# Fitting a nanobody to a helix and a strand edge

How can a binder cover greasy side chains while satisfying the charges beside them? On our target, a DUF4258 domain-containing protein from Methanosarcinales, one short helix mixes charged Lys, Asp and Glu with histidines and hydrophobic isoleucines. Next to it, a strand offers backbone groups for hydrogen bonding.

Target sequence: MWKADIEHAIIHGEIIEEYEEDKPYPSCLIYGKDKKGDPIHIVCAFSSTIRVITIYHPDENKWIEYKRRK

Starting nanobody: EVQLVESGGGLVQPGGSLRLSCAASGVSDDDNLMGWFRQAPGKGREFVATHDTEDGESRTNYADSVKGRFTISRDNAGNSVYLQMNSLRAEDTAVYYCLFVETEIGPDIILHYYWGQGTQVTVSS

Here is the predicted structure of the unmutated complex.
Amino acid sequence: MWKADIEHAIIHGEIIEEYEEDKPYPSCLIYGKDKKGDPIHIVCAFSSTIRVITIYHPDENKWIEYKRRK
Amino acid sequence: EVQLVESGGGLVQPGGSLRLSCAASGVSDDDNLMGWFRQAPGKGREFVATHDTEDGESRTNYADSVKGRFTISRDNAGNSVYLQMNSLRAEDTAVYYCLFVETEIGPDIILHYYWGQGTQVTVSS
């Protein structure tokens, strides 16, 4: 279930990239796990609220340990 | 509007116990995240524990510094969260804040964080 997984990952996940140039607000890429233990990536913009830009399961062919780009 | 009322703080000796309560009102969704953060003087707000629930399933998380000593729980209605604090130490002294996260699902997904006023916990001889 994605709602709880988003909330959990934003609080407990690890920020692995920061996009300070993003507009209208800076954003970051968060690595977390869903409730089944599978890796998820969430890109969020932070202001007075937190806006989810995208969420996906990272491709192991593009990411080392799901945290560093190949 | 979501409103949070914390209670249960106080002065306690090292090794003692306290139970914090947080009651949420103005909520429209049973599936949400609640939790506790704390702030000691001169420091930033620090994660303590969270409880999230979705479709009758729940998940808890704890800061390493409190694992085995603190237990987070929630009432059956899901609008109150509790923090049982055992084996208290001087470094647990802080203002404890209740957190409620409301996720707005629309064209965008937006998370709203609501904080309580805080309740003081002091661990001292």
């Amino acid at each position: 279930m994605w709602k709880a997984d988003i909330e959990h990952a934003i609080i407990h996940g690890e920020i692995i990239e920061e996009y300070e140039e993003d507009k209208p607000y800076p954003s970051c890429l968060i690595y977390g796990k869903d409730k089944k233990g599978d890796p998820i990536h969430i890109v969020c913009a932070f202001s007075s609220t937190i806006r989810v830009i995208t969420i996906y399961h990272p491709d192991e062919n593009k990411w080392i340990e799901y945290k560093r780009r190949k | 509007e979501v409103q949070l009322v914390e209670s249960g703080g106080g002065l306690v000796q090292p090794g003692g116990s306290l139970r914090l309560s947080c009651a949420a009102s103005g909520v429209s969704d049973d599936d949400n995240l609640m939790g506790w953060f704390r702030q000691a003087p001169g420091k930033g707000r620090e994660f303590v524990a969270t409880h999230d629930t979705e479709d009758g399933e729940s998940r808890t998380n704890y800061a390493d510094s409190v694992k085995g000593r603190f237990t987070i729980s929630r009432d059956n209605a899901g609008n109150s969260v509790y923090l049982q604090m055992n084996s208290l130490r001087a470094e647990d002294t802080a203002v404890y804040y209740c957190l409620f996260v409301e996720t707005e699902i629309g064209p965008d997904i937006i998370l709203h964080y609501y904080w309580g006023q805080g309740t003081q916990v002091t661990v001292s001889s």

The structures and binding effects here are all computed, not measured, and may be mistaken. Numbering runs sequentially along each chain, without an antibody scheme. Every mutation is in the nanobody, and each mutant is compared with the baseline, the best design so far.

## Phenylalanine in place of Leu33, valine in place of Ile109

Predicted affinity barely moves, and the baseline stays. In CDR1, Phe33 keeps leucine's packing against the target's Glu7 and Ile11 and adds His8, but loses a backbone hydrogen bond to Glu7. In CDR3, the shorter Val109 still pairs with the backbone of target Val52 but no longer reaches Ile6. Gains and losses may cancel.

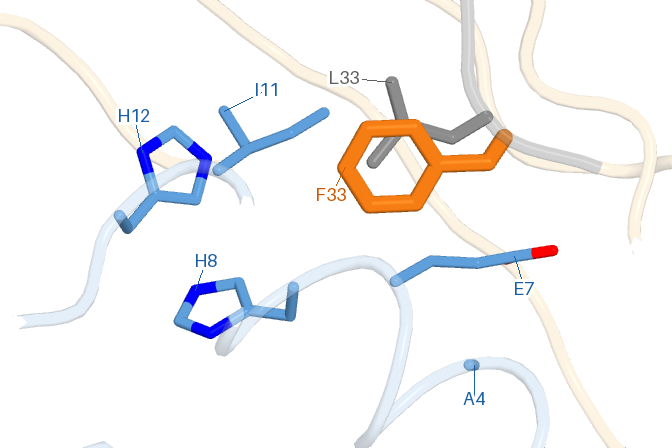
Phenylalanine (orange) in place of Leu33 (gray), with target Glu7, His8 and Ile11 (blue). Only one of the repeated predictions is pictured each time, with dashes for its possible hydrogen bonds; the text counts only contacts that most of the models share.

## Serine in place of Arg59

Predicted affinity rises, and this mutant becomes the baseline. In CDR2, Arg59 forms a salt bridge with the target's Asp5 and packs on His8, whereas serine makes no lasting contact. Elsewhere, the binder's Phe37 and Tyr113 gain packing on target Ile11 and Thr49, while Thr50 loses its hydrogen bond to target His12. The gain may come from this resettling, since serine's own contacts cannot explain it.

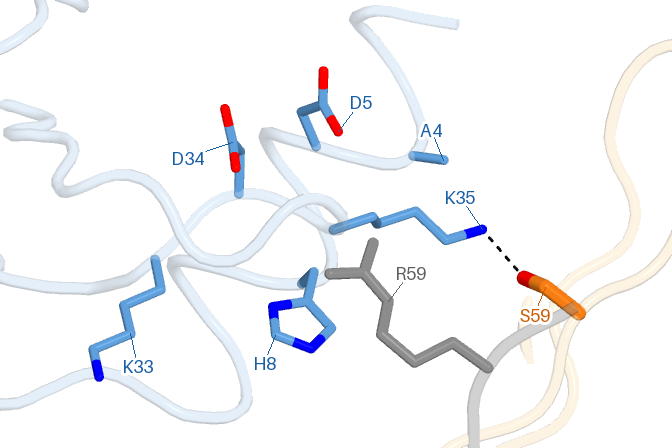
Serine in place of Arg59, with target Asp5, His8 and Lys35.

## Valine in place of Leu33

Predicted affinity falls, so leucine stays. Leu33 now rests on the target's Ile11, and valine touches both Ile11 and Glu7. The binder's Asp29 gains a salt bridge to target Lys3, while Tyr113 loses its packing on Thr49. These shifts give no clear cause.

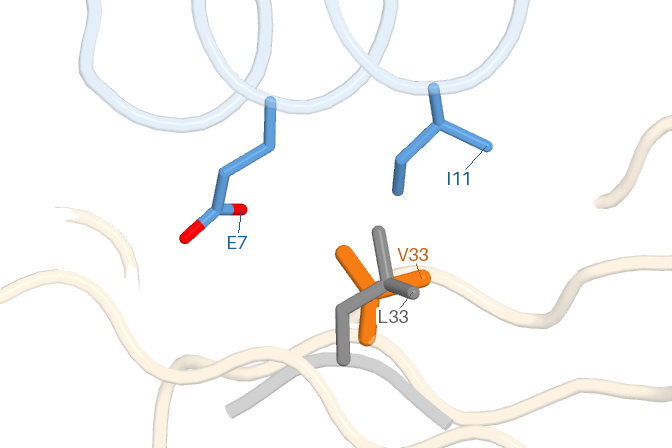
Valine in place of Leu33, with target Glu7 and Ile11.

## Glycine in place of Ser59

Predicted affinity falls sharply, and the complex cannot be placed reliably. Serine has no steady contact to lose, so glycine's flexibility may instead unsettle the CDR2 backbone. Ser59 is kept.

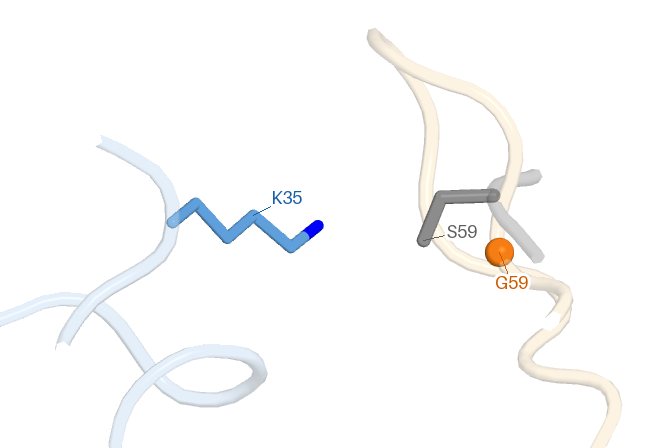
Glycine in place of Ser59, with target Lys35.

## Serine in place of Thr50, tyrosine in place of Ile105

This pair brings a large fall in predicted affinity and is dropped. In the baseline, Thr50 of CDR2 grazes the target's Ile11 and His12, and Ile105 of CDR3 packs on Lys3. One mutation removes a methyl group and the other adds a ring, but with no trustworthy pose, neither can be singled out.

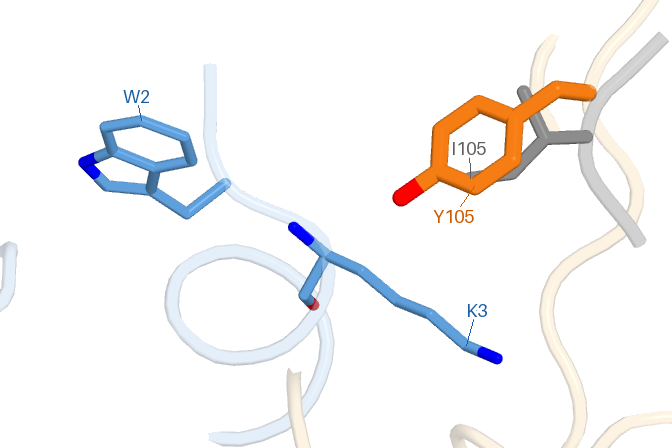
Tyrosine in place of Ile105, with target Trp2 and Lys3.

## Arginine in place of Thr50, lysine in place of Ile110

Predicted affinity falls steeply, the binding geometry is uncertain, and the baseline stands. Long cations replace a small residue near the target's Ile11 and a CDR3 isoleucine that packs on its Thr49. Crowding or buried charge at either position could be responsible.

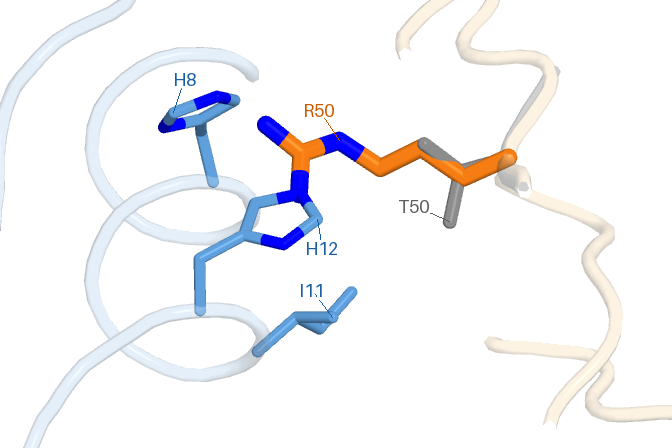
Arginine in place of Thr50, laid onto the baseline pose, with target His8, Ile11 and His12.

## Leucine in place of Val101

Predicted affinity rises, and Leu101 joins the baseline. In the preceding baseline, this CDR3 valine makes no steady contact. Leucine, one carbon longer, packs against the target's Glu7, and the binder's Leu111 gains packing on target Ile6. The extra reach probably fills a gap along the helix, since even glutamate offers a hydrocarbon stem to pack on.

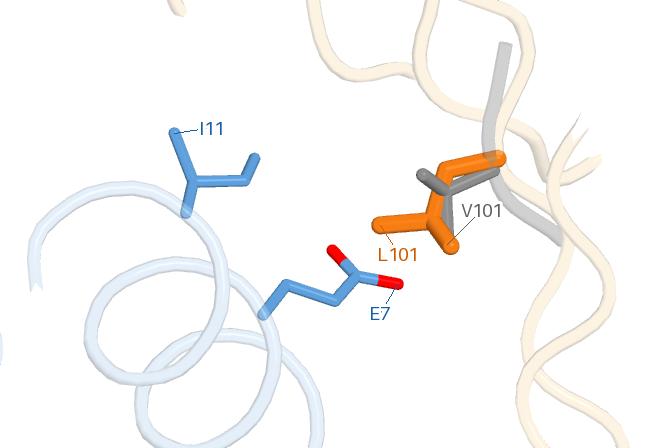
Leucine in place of Val101, with target Glu7 and Ile11.

## Glutamate in place of Asp52, tyrosine in place of Glu54

Predicted affinity holds level, so neither CDR2 mutation is kept. Asp52 lies near the like charge of target Glu7, whereas Glu52 forms a salt bridge with Lys35. Glu54 only brushes the target's Met1 and Lys3, while Tyr54 packs on Lys3, Ala4 and Glu7 and hydrogen-bonds to Glu7. The framework's Asn61 loses a hydrogen bond to target His12. More contacts need not mean a better design.

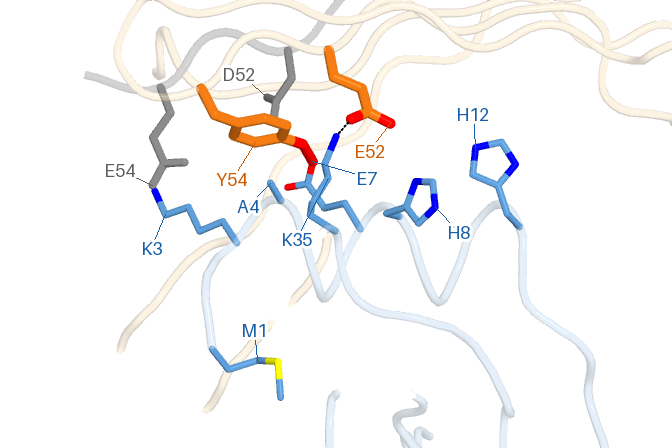
Glutamate in place of Asp52 and tyrosine in place of Glu54, with target Lys3, Ala4, Glu7 and Lys35.

## Isoleucine in place of Leu99

Predicted affinity falls, and Leu99 remains. This CDR3 leucine lightly touches the target's Ile11. Isoleucine loses that contact, although the binder's Leu101 picks it up. Branching nearer the backbone may fit less well here.

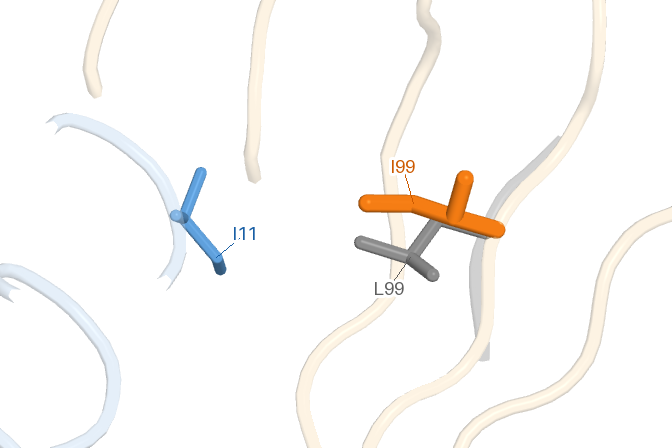
Isoleucine in place of Leu99, with target Ile11.

## Serine in place of Thr103

The result is a fall in predicted affinity, so threonine stays. Both residues, in CDR3, pack on the target's Lys3 and hydrogen-bond to Glu7, and serine adds a backbone bond to Lys3. The binder's Asn61 loses its bond to target His12, but other contacts appear, leaving no clear explanation. Threonine's methyl group may help steady the loop.

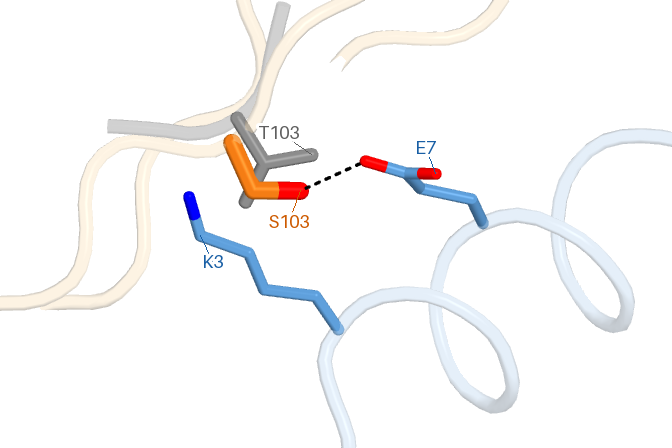
Serine in place of Thr103, with target Lys3 and Glu7.

## Glutamate in place of Asp52

Predicted affinity is essentially unchanged, and the mutation is set aside. Without Tyr54, glutamate stays close to the target's Glu7, as aspartate does. Lengthening the acid leaves the like charges together.

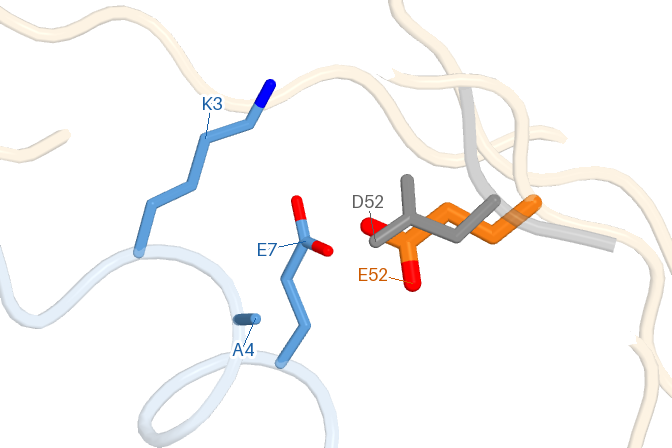
Glutamate in place of Asp52, with target Lys3, Ala4 and Glu7.

## Glycine in place of Glu54

Predicted affinity stays about the same, as does the baseline. Glancing contacts with the target's Met1 and Lys3 give way to an equally light one with Ala4. In this setting, the side chain seems to contribute little.

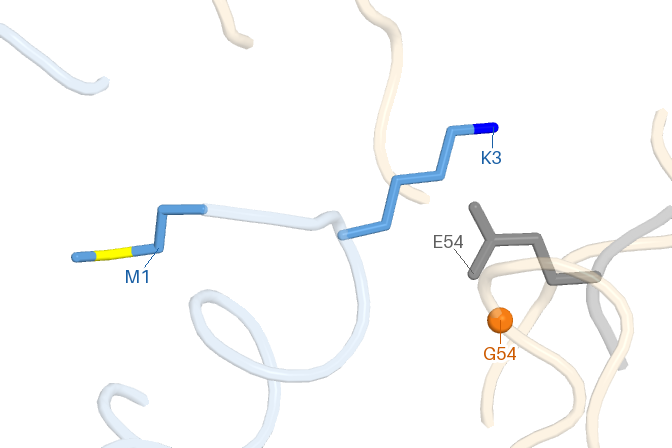
Glycine in place of Glu54, with target Met1 and Lys3.

## Glutamate in place of Asp108

There is no clear shift in predicted affinity, so Asp108 stays. Either acid at this CDR3 position forms a salt bridge with the target's Arg51. Glutamate also packs against it, with no evident benefit.

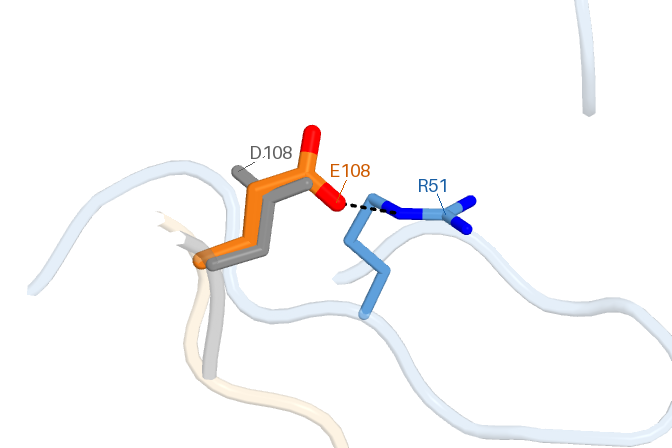
Glutamate in place of Asp108, with target Arg51.

## Glycine in place of Asp52

Predicted affinity is steady, and glycine is not adopted. The charge near target Glu7 disappears, but no lasting contact replaces it. Removing that repulsion is apparently not enough.

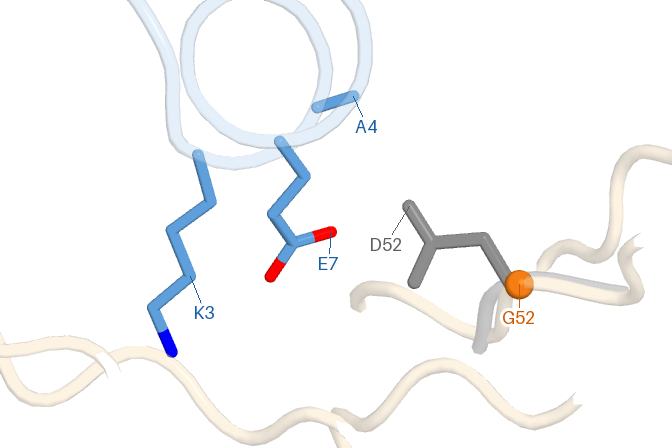
Glycine in place of Asp52, with target Lys3, Ala4 and Glu7.

## Tyrosine in place of Leu101

Predicted affinity falls a long way, and no dependable binding mode emerges. Leucine, which is kept, fits against the target's Glu7. A rigid ring tipped with a hydroxyl may be too large and polar for that space.

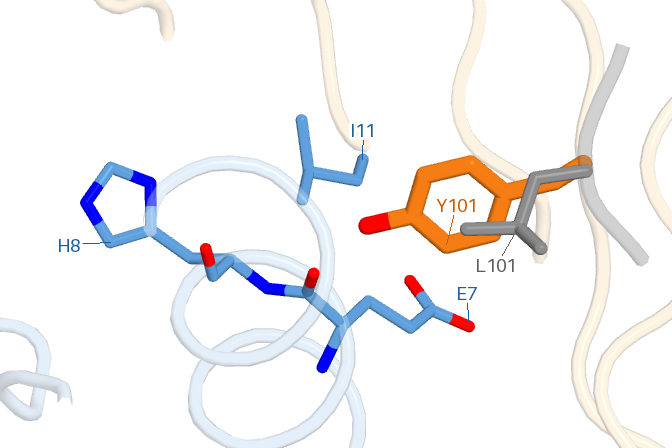
Tyrosine in place of Leu101, with target Glu7, His8 and Ile11.

## Phenylalanine in place of Leu101

Predicted affinity falls, though less than with tyrosine, and leucine stays. The ring packs on the target's Ile11 and Ile50 instead of Glu7. The series suggests a size optimum: valine is too short, and aromatic rings are too bulky.

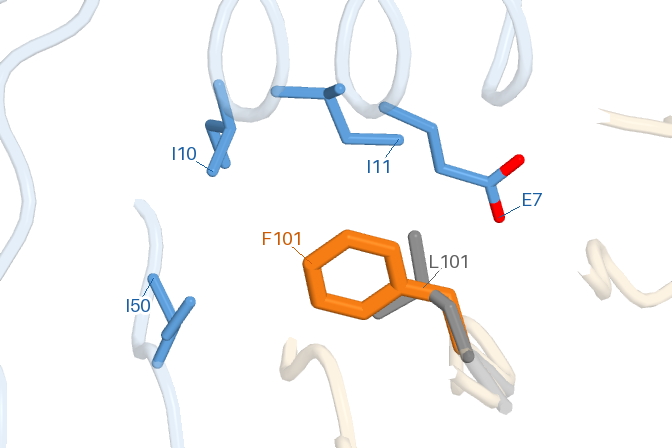
Phenylalanine in place of Leu101, with target Glu7, Ile11 and Ile50.

## Valine in place of Leu33, with Leu101 present

This time predicted affinity is about level, and Leu33 is retained. Valine again adds target Glu7 to leucine's contact with Ile11. The binder's Leu101 now also reaches Ile11, perhaps compensating for the smaller side chain. A mutation's effect can depend on its neighbors.

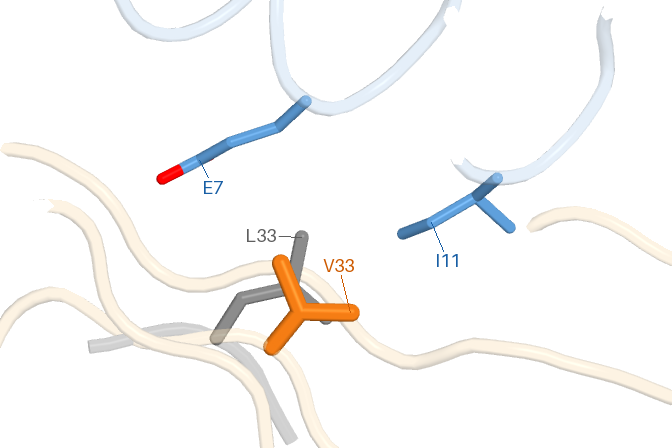
Valine in place of Leu33, with target Glu7 and Ile11.

## Asparagine in place of Asp52, arginine in place of Ser59

Predicted affinity rises, and both mutations enter the baseline. Neutral Asn52 removes the like charge near target Glu7, packs on Ala4 and hydrogen-bonds to its backbone. Where serine has no steady partner, Arg59 forms a salt bridge with the target's Asp5, hydrogen-bonds to His8 and packs on His8 and Lys35. The binder's Thr50 also regains its bond to target His12.

Since removing arginine helped earlier, its value may depend on Asn52 or Leu101. Neither mutation is tested alone on this baseline, so the credit belongs to the pair.

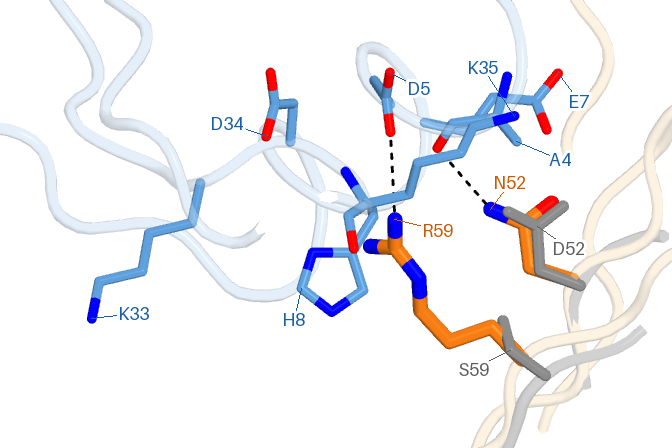
Asparagine in place of Asp52 and arginine in place of Ser59, with the old binder laid onto the new pose beside target Ala4, Asp5, Glu7 and His8.

## The resulting design

This last mutant is the best overall, differing from the start only by Asn52 and Leu101. Its predicted affinity is far higher, although the modelled interface is only moderately certain.

Final nanobody: EVQLVESGGGLVQPGGSLRLSCAASGVSDDDNLMGWFRQAPGKGREFVATHNTEDGESRTNYADSVKGRFTISRDNAGNSVYLQMNSLRAEDTAVYYCLFLETEIGPDIILHYYWGQGTQVTVSS

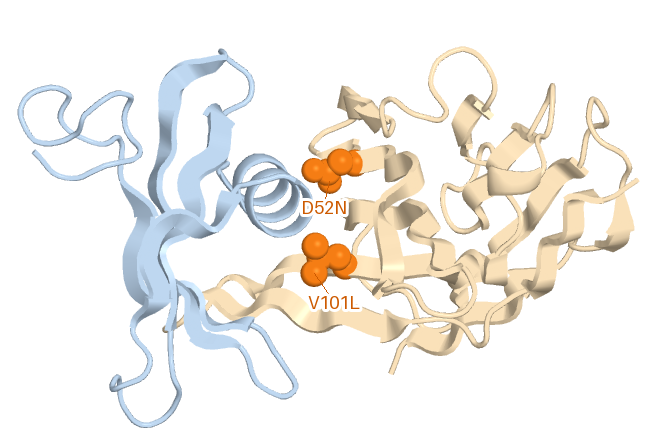
The final complex, with the target pale blue, the nanobody pale orange and the changed side chains as orange spheres.

## What this target wants from a binder

The predictions favor aliphatic cover for the helix: the binder's Leu33 and Leu101 against target Glu7 and Ile11, and Leu111 against Ile6 and Ile10. Framework Phe37 and Phe47 add packing on target Ile11 and His12. At the strand, the binder's Ile109 and Leu111 pair backbone to backbone with target Val52 and Ile50.

Around this core, the favored design matches polar partners. Its Thr103 bonds to target Glu7, Thr50 to His12, and Asp29 to Lys3. Neutral Asn52 meets the backbone of target Ala4, in combination with Arg59 reaching Asp5 and His8.

The predictions disfavor aromatic rings at binder position 101, glycine at 59, isoleucine at 99 and serine at 103. They also warn against both double mutants involving Thr50, although the responsible residue is unknown. Positions 54 and 108 tolerate the changes tried, but extra contacts there bring no predicted gain.